The target, a thioredoxin family protein from Bacillales: MTTPIHLRHKIGQGISPRQFMEGMKRREMKLSSIPNTKEQFRQVYDRFQWDDPEIQRFFAERNERGQLHCLILCTDWCPDVIWNVPVLFRVMEYSRIPTEVLIMEEHLETMDLFLTGGGRAQPIALFLNAATGAVLGQWGARPAYIQNVMDEFKRKHADKQADSYQEQLDQVYTRIGELYHDGNDYRKVMLQELKERFTSFA

The starting nanobody: EVQLVESGGGLVQPGGSLRLSCAASGFTLSRFIMSWVRQAPGKGLEWIGRIIQDGSTDYNPSLQSLVTISRDNSKNTLYLQMNSLRAEDTATYYCARSDWLLGEMSYWGQGTTVTVSS

Structure prediction before any mutation:
Amino acid sequence: MTTPIHLRHKIGQGISPRQFMEGMKRREMKLSSIPNTKEQFRQVYDRFQWDDPEIQRFFAERNERGQLHCLILCTDWCPDVIWNVPVLFRVMEYSRIPTEVLIMEEHLETMDLFLTGGGRAQPIALFLNAATGAVLGQWGARPAYIQNVMDEFKRKHADKQADSYQEQLDQVYTRIGELYHDGNDYRKVMLQELKERFTSFA
Amino acid sequence: EVQLVESGGGLVQPGGSLRLSCAASGFTLSRFIMSWVRQAPGKGLEWIGRIIQDGSTDYNPSLQSLVTISRDNSKNTLYLQMNSLRAEDTATYYCARSDWLLGEMSYWGQGTTVTVSS
């Protein structure tokens, strides 16, 4: 049997979703086509809507006894954070799951417990048992179909010293930005993935 | 070939100032997030700050009043200005390039050593 990671000591060390959103800087991310990161984050947050009543009902029932807590490892300079964290905030608000942001660079020892292929990909949402701090599951850093674009690049362009590597990497950044900008598709996939993660808690 | 070479370290008295440089080659510095980190003897890495593609900066709150990060895109060079130096600022200072898709600092230099002593 595998003993789960326990993070009870991290509960209370984060900032609230409101504090995170208020503290965000306005940054331009040209390769991701984000002219203002704070505004883009807020737009995704404000315009969030449920489109599948079954998934909405599922999340309404997830924290009826106050048994869950959410920690999100992230910072405001990552395009994946700009697109995914506002959706996480709205789902956690609706589910009434208390949520804190752990600013990634202030909690690197915790971040290093949840590496993605050896890297500190963000955001990482951690779903805890509120009483014990046991990690029940996680989601991040991005929807799987978007992650596949990066994984395909890694398979095809393993030589970081190749003359074309920089140009190919820039094309991957651009392609991922297009997938996020394609509107509601990534949010639908993300909500389904979150439901799957919560179902696996048993 | 991607390379980062730090320079400008040395011995400085407490209260003094120093500017470190990081010459980048093999990539366009302004297309990436660039960071400064340091490691004091016997200690772990400490993040100092970063500059992102649009020129905005973030700093470790404990160091914010003492440091300034800038870049010169025509020279493809990153800078760290440090003021009011203290003995506890003695460390090896590194610059690093971050790739948000890869989730970590993918390239960093050999470092430059700053010693603050009277």
């Amino acid at each position: 049997m595998t003993t789960p990671i326990h993070l009870r000591h991290k509960i209370g060390q984060g900032i609230s979703p409101r504090q995170f959103m208020e503290g965000m800087k306005r940054r331009e991310m040209k390769l991701s086509s984000i002219p203002n990161t704070k505004e883009q984050f807020r737009q995704v947050y404000d315009r969030f809507q449920w489109d599948d009543p079954e998934i909405q009902r599922f999340f309404a029932e997830r924290n009826e006894r106050g048994q869950l807590h959410c920690l999100i490892l992230c910072t405001d300079w990552c395009p994946d954070v700009i697109w995914n964290v506002p959706v996480l905030f709205r789902v956690m608000e609706y589910s009434r799951i208390p949520t804190e942001v752990l600013i990634m660079e202030e909690h690197l020892e915790t971040m290093d417990l949840f590496l993605t292929g050896g890297g500190r990909a963000q955001p990482i949402a951690l779903f805890l048992n509120a009483a014990t701090g046991a990690v029940l599951g996680q989601w991040g850093a991005r929807p799987a179909y978007i992650q596949n674009v990066m994984d395909e690049f890694k398979r095809k362009h393993a030589d970081k010293q190749a003359d074309s590597y920089q140009e190919q990497l820039d094309q991957v950044y651009t392609r991922i930005g297009e997938l996020y900008h394609d509107g509601n598709d990534y949010r639908k996939v993300m909500l389904q993935e979150l439901k799957e993660r919560f179902t696996s808690f048993a | 070939e991607v390379q980062l070479v730090e320079s400008g370290g040395g011995l400085v008295q407490p209260g003094g100032s120093l500017r470190l440089s990081c010459a980048a080659s093999g990539f366009t510095l302004s297309r990436f997030i660039m960071s400064w980190v340091r490691q004091a003897p016997g200690k772990g890495l400490e993040w100092i700050g970063r500059i992102i593609q649009d020129g905005s900066t973030d700093y470790n709150p404990s160091l914010q009043s003492l440091v300034t990060i800038s870049r010169d895109n025509s020279k493809n060079t990153l800078y760290l200005q440090m003021n009011s130096l203290r003995a506890e600022d003695t460390a090896t200072y590194y610059c690093a390039r971050s790739d948000w898709l890869l989730g970590e600092m993918s390239y960093w230099g050999q470092g430059t050593t700053v010693t603050v002593s009277s």

The site combines target loops carrying Lys25, Arg27, Trp77 and Arg120 with helices carrying Pro79, Glu105 and Tyr173. Residues are numbered sequentially along each chain, not by an antibody scheme, and every mutation is in the binder. All structures and changes in binding here come from computation, not measurement.

What happens with lysine in place of Arg50 in CDR2 and aspartate in place of Arg97 in CDR3? Predicted affinity falls below the start's. Arg50 lies against target Trp77 and forms a salt bridge with target Glu105, while Arg97 only grazes the target. The mutant cannot be placed reliably, so the cause is unclear.

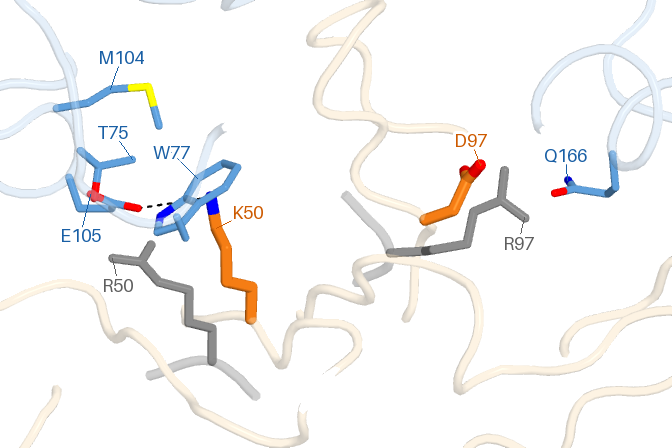
Lysine in place of Arg50 and aspartate in place of Arg97, with old side chains gray, new ones orange, and target residues including Trp77 and Glu105 blue. The close-ups each come from a single predicted structure, whose polar contacts are dashed; only those that persist from model to model count as bonds in the text.

How about lysine in place of Arg31 in CDR1, with tryptophan in place of Leu101 in CDR3? This is a far poorer predicted binder. Arg31 pairs with target Asp170, and Leu101 rests on the target's Val172, Tyr173 and Ile176. Where their replacements sit is uncertain.

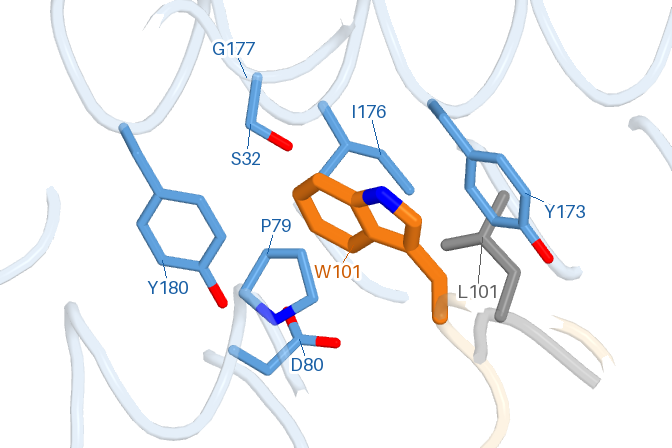
Tryptophan in place of Leu101, near target Pro79, Tyr173 and Ile176.

And asparagine in place of Asp99 in CDR3, with tryptophan in place of Leu101? Predicted affinity drops. Asp99 hydrogen-bonds to target Tyr173, and a neutral amide might do that less well, but there is no dependable structure to check.

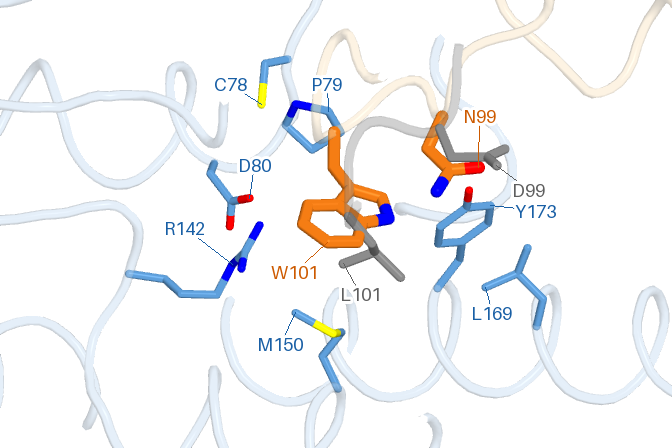
Asparagine in place of Asp99 and tryptophan in place of Leu101, overlaid on the earlier pose near target Tyr173.

What do phenylalanine in place of Asp99 and leucine in place of Glu104 do to CDR3? By the model, binding becomes much less likely. Phenylalanine cannot reproduce Asp99's hydrogen bond, while Glu104 only skims the target's Arg120 loop. With the complex unresolved, neither mutation can be singled out.

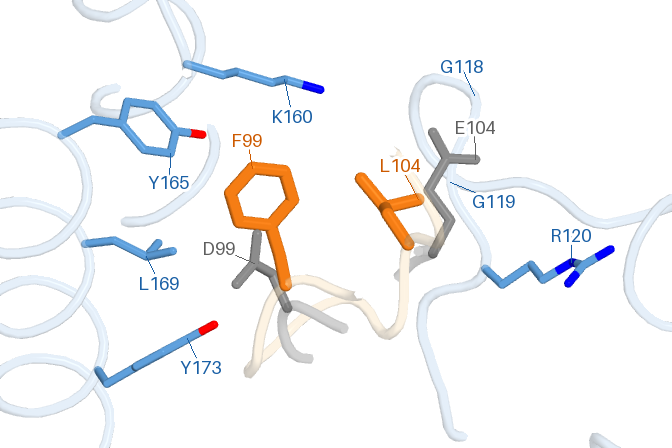
Phenylalanine in place of Asp99 and leucine in place of Glu104, with target Arg120 and Tyr173.

What about tyrosine in place of Phe32 in CDR1, plus tryptophan in place of Leu101? The mutant is a poorer predicted binder. Phe32 leans on target Gln166, but the new contacts are too uncertain to explain the decline.

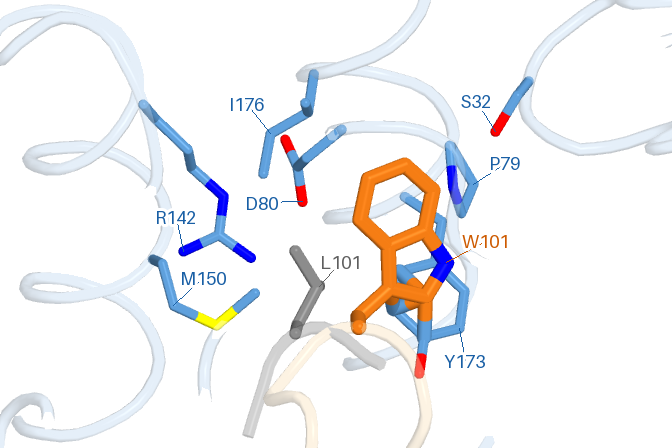
Tryptophan in place of Leu101, with target Pro79, Met150 and Tyr173.

How does CDR2 take glutamate in place of Ser56 and tyrosine in place of Asp58? Predicted affinity falls, so the start remains the current lead. Ser56 hydrogen-bonds to target Arg27, and Asp58 forms salt bridges with target Lys25 and Arg27. Tyrosine lacks that charge, a possible cost, though no clear pose emerges.

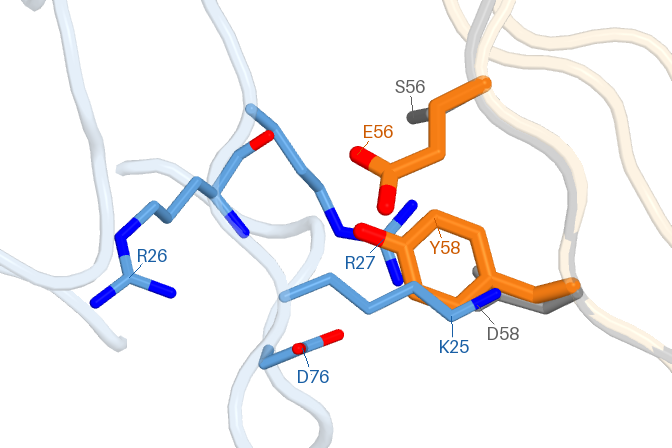
Glutamate in place of Ser56 and tyrosine in place of Asp58, overlaid on the earlier pose near target Lys25 and Arg27.

What comes of tryptophan in place of Leu101 with alanine in place of Glu104? Predicted affinity rises sharply, and both mutations enter the current lead. The binder shifts, and Trp101 keeps leucine's contacts with target Tyr173 and Ile176 while reaching the target's Pro79, Asp80, Met150 and Tyr180. Its backbone hydrogen-bonds to target Arg142. Where glutamate hardly touched, Ala104 nestles against target Trp77 and Met104 and bonds backbone to backbone with target Arg120. Elsewhere, binder Trp47, Ser98 and Met105 gain contacts as binder Asp54 loses its own.

A broad ring suits this largely nonpolar patch, yet the same tryptophan appears in three poorer mutants that keep Glu104. It may therefore help only when position 104 lets the loop settle, although neither mutation is tested alone.

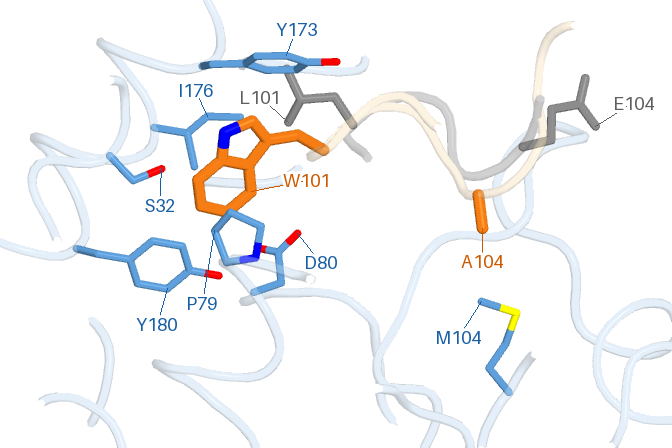
Tryptophan in place of Leu101 and alanine in place of Glu104, with target Pro79, Met104 and Tyr180.

What about tyrosine in place of Ile52 in CDR2 and glutamate in place of Tyr107 in CDR3? This is a better predicted binder, and it becomes the current lead. Like isoleucine, Tyr52 rests on target Arg27, but it adds a hydrogen bond there and reaches target Trp77. Binder Arg50 no longer crowds that like-charged arginine. Glu107 largely gives up tyrosine's contact with target Lys160, so Tyr52 seems the likelier contributor, though the pair is not separated.

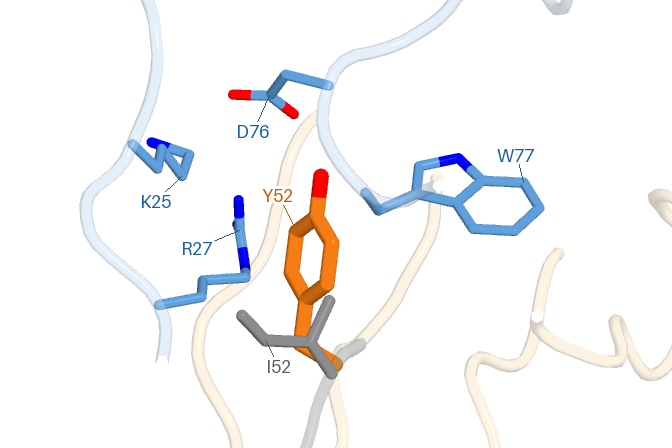
Tyrosine in place of Ile52, beside target Arg27 and Trp77.

How does CDR3 fare with proline in place of Leu102 and glutamate in place of Ala104? Predicted affinity plunges, leaving no trustworthy pose. Leu102 lies against target Met150, Lys154 and Leu169. Proline may distort the loop, and glutamate returns a charge to alanine's nonpolar niche.

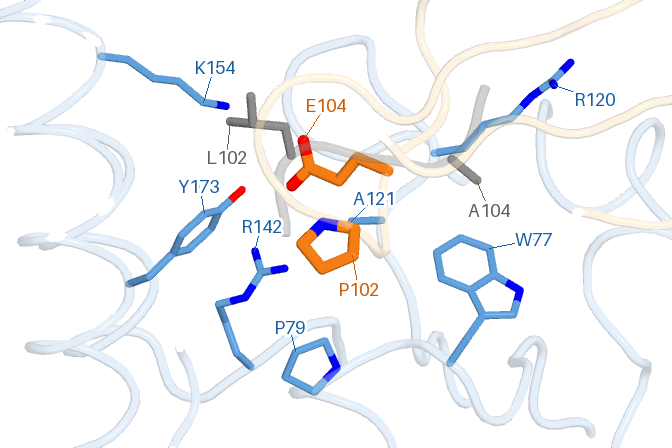
Proline in place of Leu102 and glutamate in place of Ala104, with target Trp77, Arg120 and Lys154.

And serine in place of Arg50, with tryptophan in place of Ala104? The model makes binding far less likely. Trp104 keeps alanine's contacts and adds target Cys78 and Gln122, but Ser50 loses arginine's hold on target Trp77 and Glu105. Binder Tyr52 also loses its hydrogen bond. Extra packing apparently cannot compensate, or the bulk is itself disruptive.

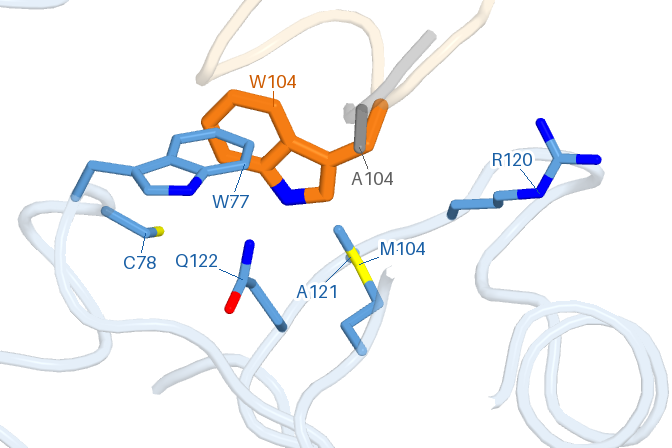
Tryptophan in place of Ala104, among target Trp77, Cys78 and Met104.

What follows from leucine in place of Tyr52 and glutamate in place of Ala104? The result is a much poorer predicted binder, with uncertain geometry. Leucine has no hydroxyl to offer target Arg27. Glu104 again accompanies a steep decline, which suggests, without proving, that it fits badly.

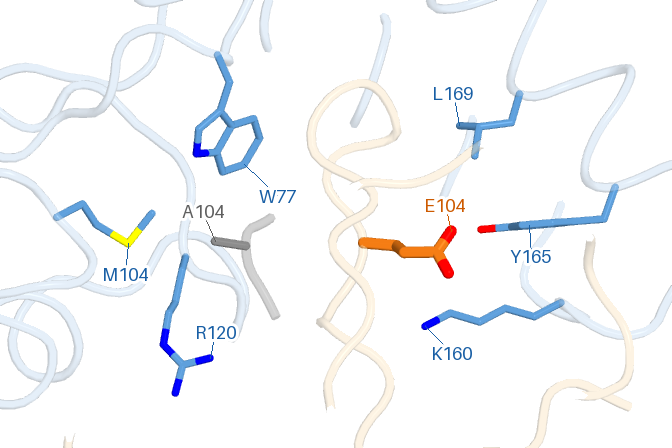
Glutamate in place of Ala104, overlaid on the earlier pose near target Trp77 and Arg120.

How about methionine in place of Trp101 and lysine in place of Met105, both in CDR3? Predicted affinity falls steeply. The new arrangement is unclear, but methionine probably covers less of tryptophan's patch, and lysine brings a charge to where Met105 meets the target's nonpolar Leu108.

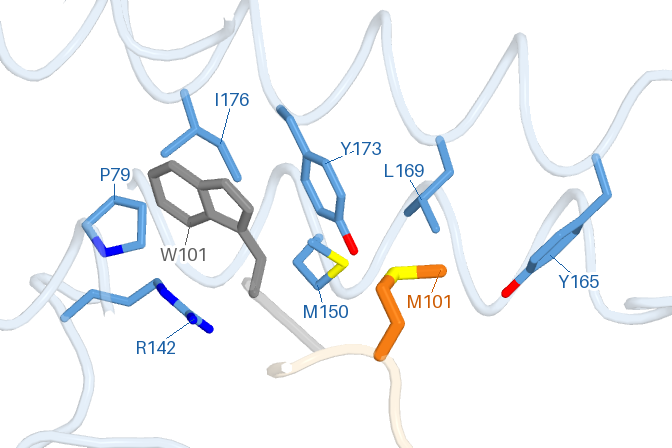
Methionine in place of Trp101, overlaid on the earlier pose near target Pro79, Met150 and Tyr173.

What happens with tryptophan in place of Ser56 and leucine in place of Met105? Binding is much less likely, by the model. Ser56 has no steady partner in the current lead, whereas Trp56 meets target Lys25 and may displace binder Asp58, whose salt bridge there disappears. Leu105 still touches target Leu108 but loses the backbone hydrogen bond to target Arg120. Binder Asp99's bond to target Tyr173 goes too.

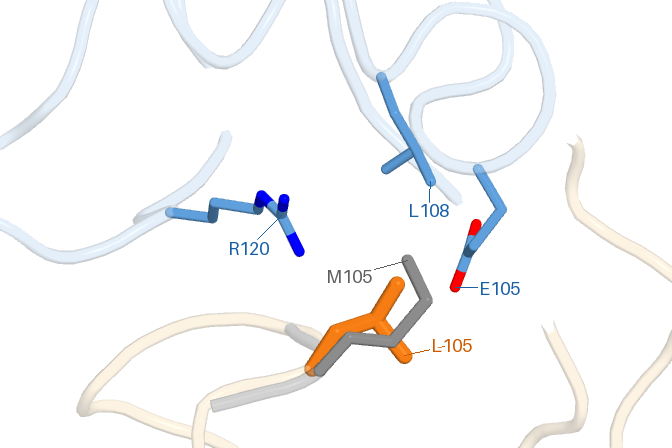
Leucine in place of Met105, near target Leu108 and Arg120.

And tryptophan in place of Asp58, with leucine in place of Ala104? Predicted affinity declines. Trp58 trades the salt bridge with target Lys25 for packing, while Leu104 keeps alanine's contacts and adds target Glu105. Binder Arg50 gains polar partners, but binder Tyr52 loses its hydrogen bond and binder Trp101 leaves target Pro79 and Asp80. The larger side chains may push these residues out of position.

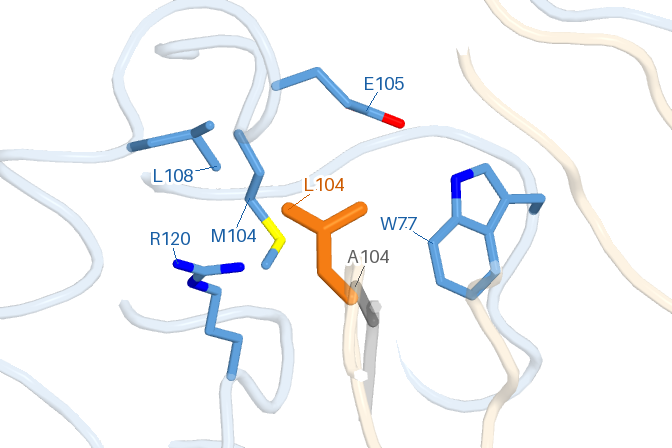
Leucine in place of Ala104, with target Trp77, Met104 and Glu105.

What do proline in place of Arg50 and aspartate in place of Ser56 bring? They make a far poorer predicted binder that cannot be positioned with confidence. Ser56 has little contact to lose, whereas proline cannot pair with target Glu105 and may strain the binder's backbone.

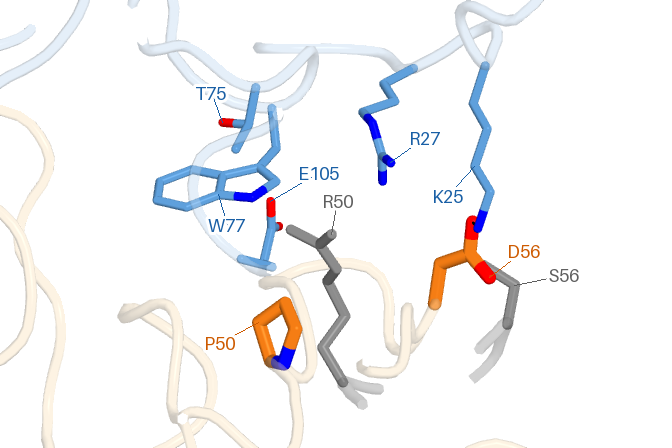
Proline in place of Arg50 and aspartate in place of Ser56, overlaid on the earlier pose near target Arg27, Trp77 and Glu105.

How does CDR3 respond to valine in place of Trp101 and lysine in place of Gly103? Predicted affinity drops sharply. Of tryptophan's partners, the small valine retains only target Tyr173. Glycine merely brushes the target, while Lys103 meets target Gly119 and approaches target Lys154, which probably repels it.

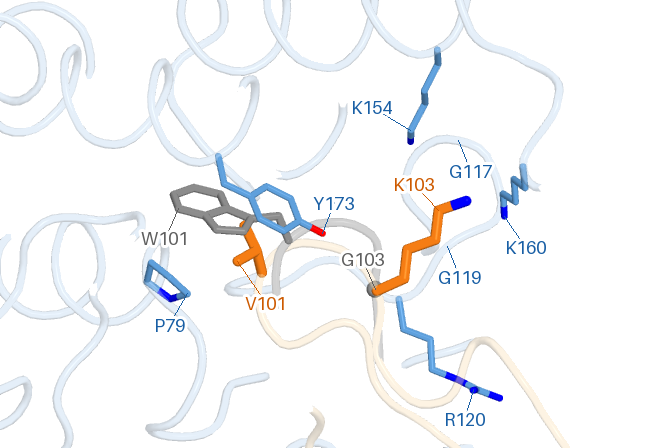
Valine in place of Trp101 and lysine in place of Gly103, with target Gly119, Lys154 and Tyr173.

The best design overall, a far better predicted binder than the start, has tyrosine in place of Ile52, tryptophan in place of Leu101, alanine in place of Glu104 and glutamate in place of Tyr107.

Its sequence: EVQLVESGGGLVQPGGSLRLSCAASGFTLSRFIMSWVRQAPGKGLEWIGRIYQDGSTDYNPSLQSLVTISRDNSKNTLYLQMNSLRAEDTATYYCARSDWWLGAMSEWGQGTTVTVSS

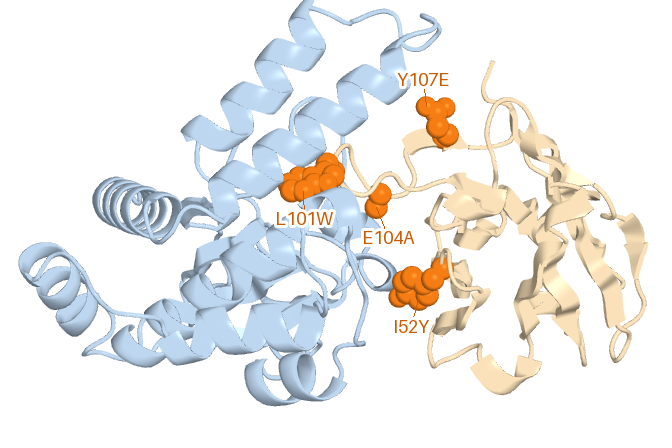
The final complex, with the target pale blue, the binder pale orange and the side chains that differ from the start as orange spheres.

Against this target, the predictions favor a CDR3 that combines a broad aromatic at 101, between target Pro79 and Tyr173, with a small, uncharged residue at 104, whose backbone meets target Arg120. The binder's Trp100, Leu102 and Met105 extend the nonpolar surface. Around it, the favored design keeps polar partnerships: binder Arg50 with target Glu105, binder Tyr52 with target Arg27, binder Asp58 with target Lys25, binder Asp99 with target Tyr173, and binder Arg31 with target Asp170.

Because the mutations come in pairs, the cautions are inferences. The predictions argue against shrinking binder position 101, putting glutamate or bulk at 104, introducing proline at 50 or 102 or lysine at 103 or 105, and trading salt bridges and hydrogen bonds for extra packing.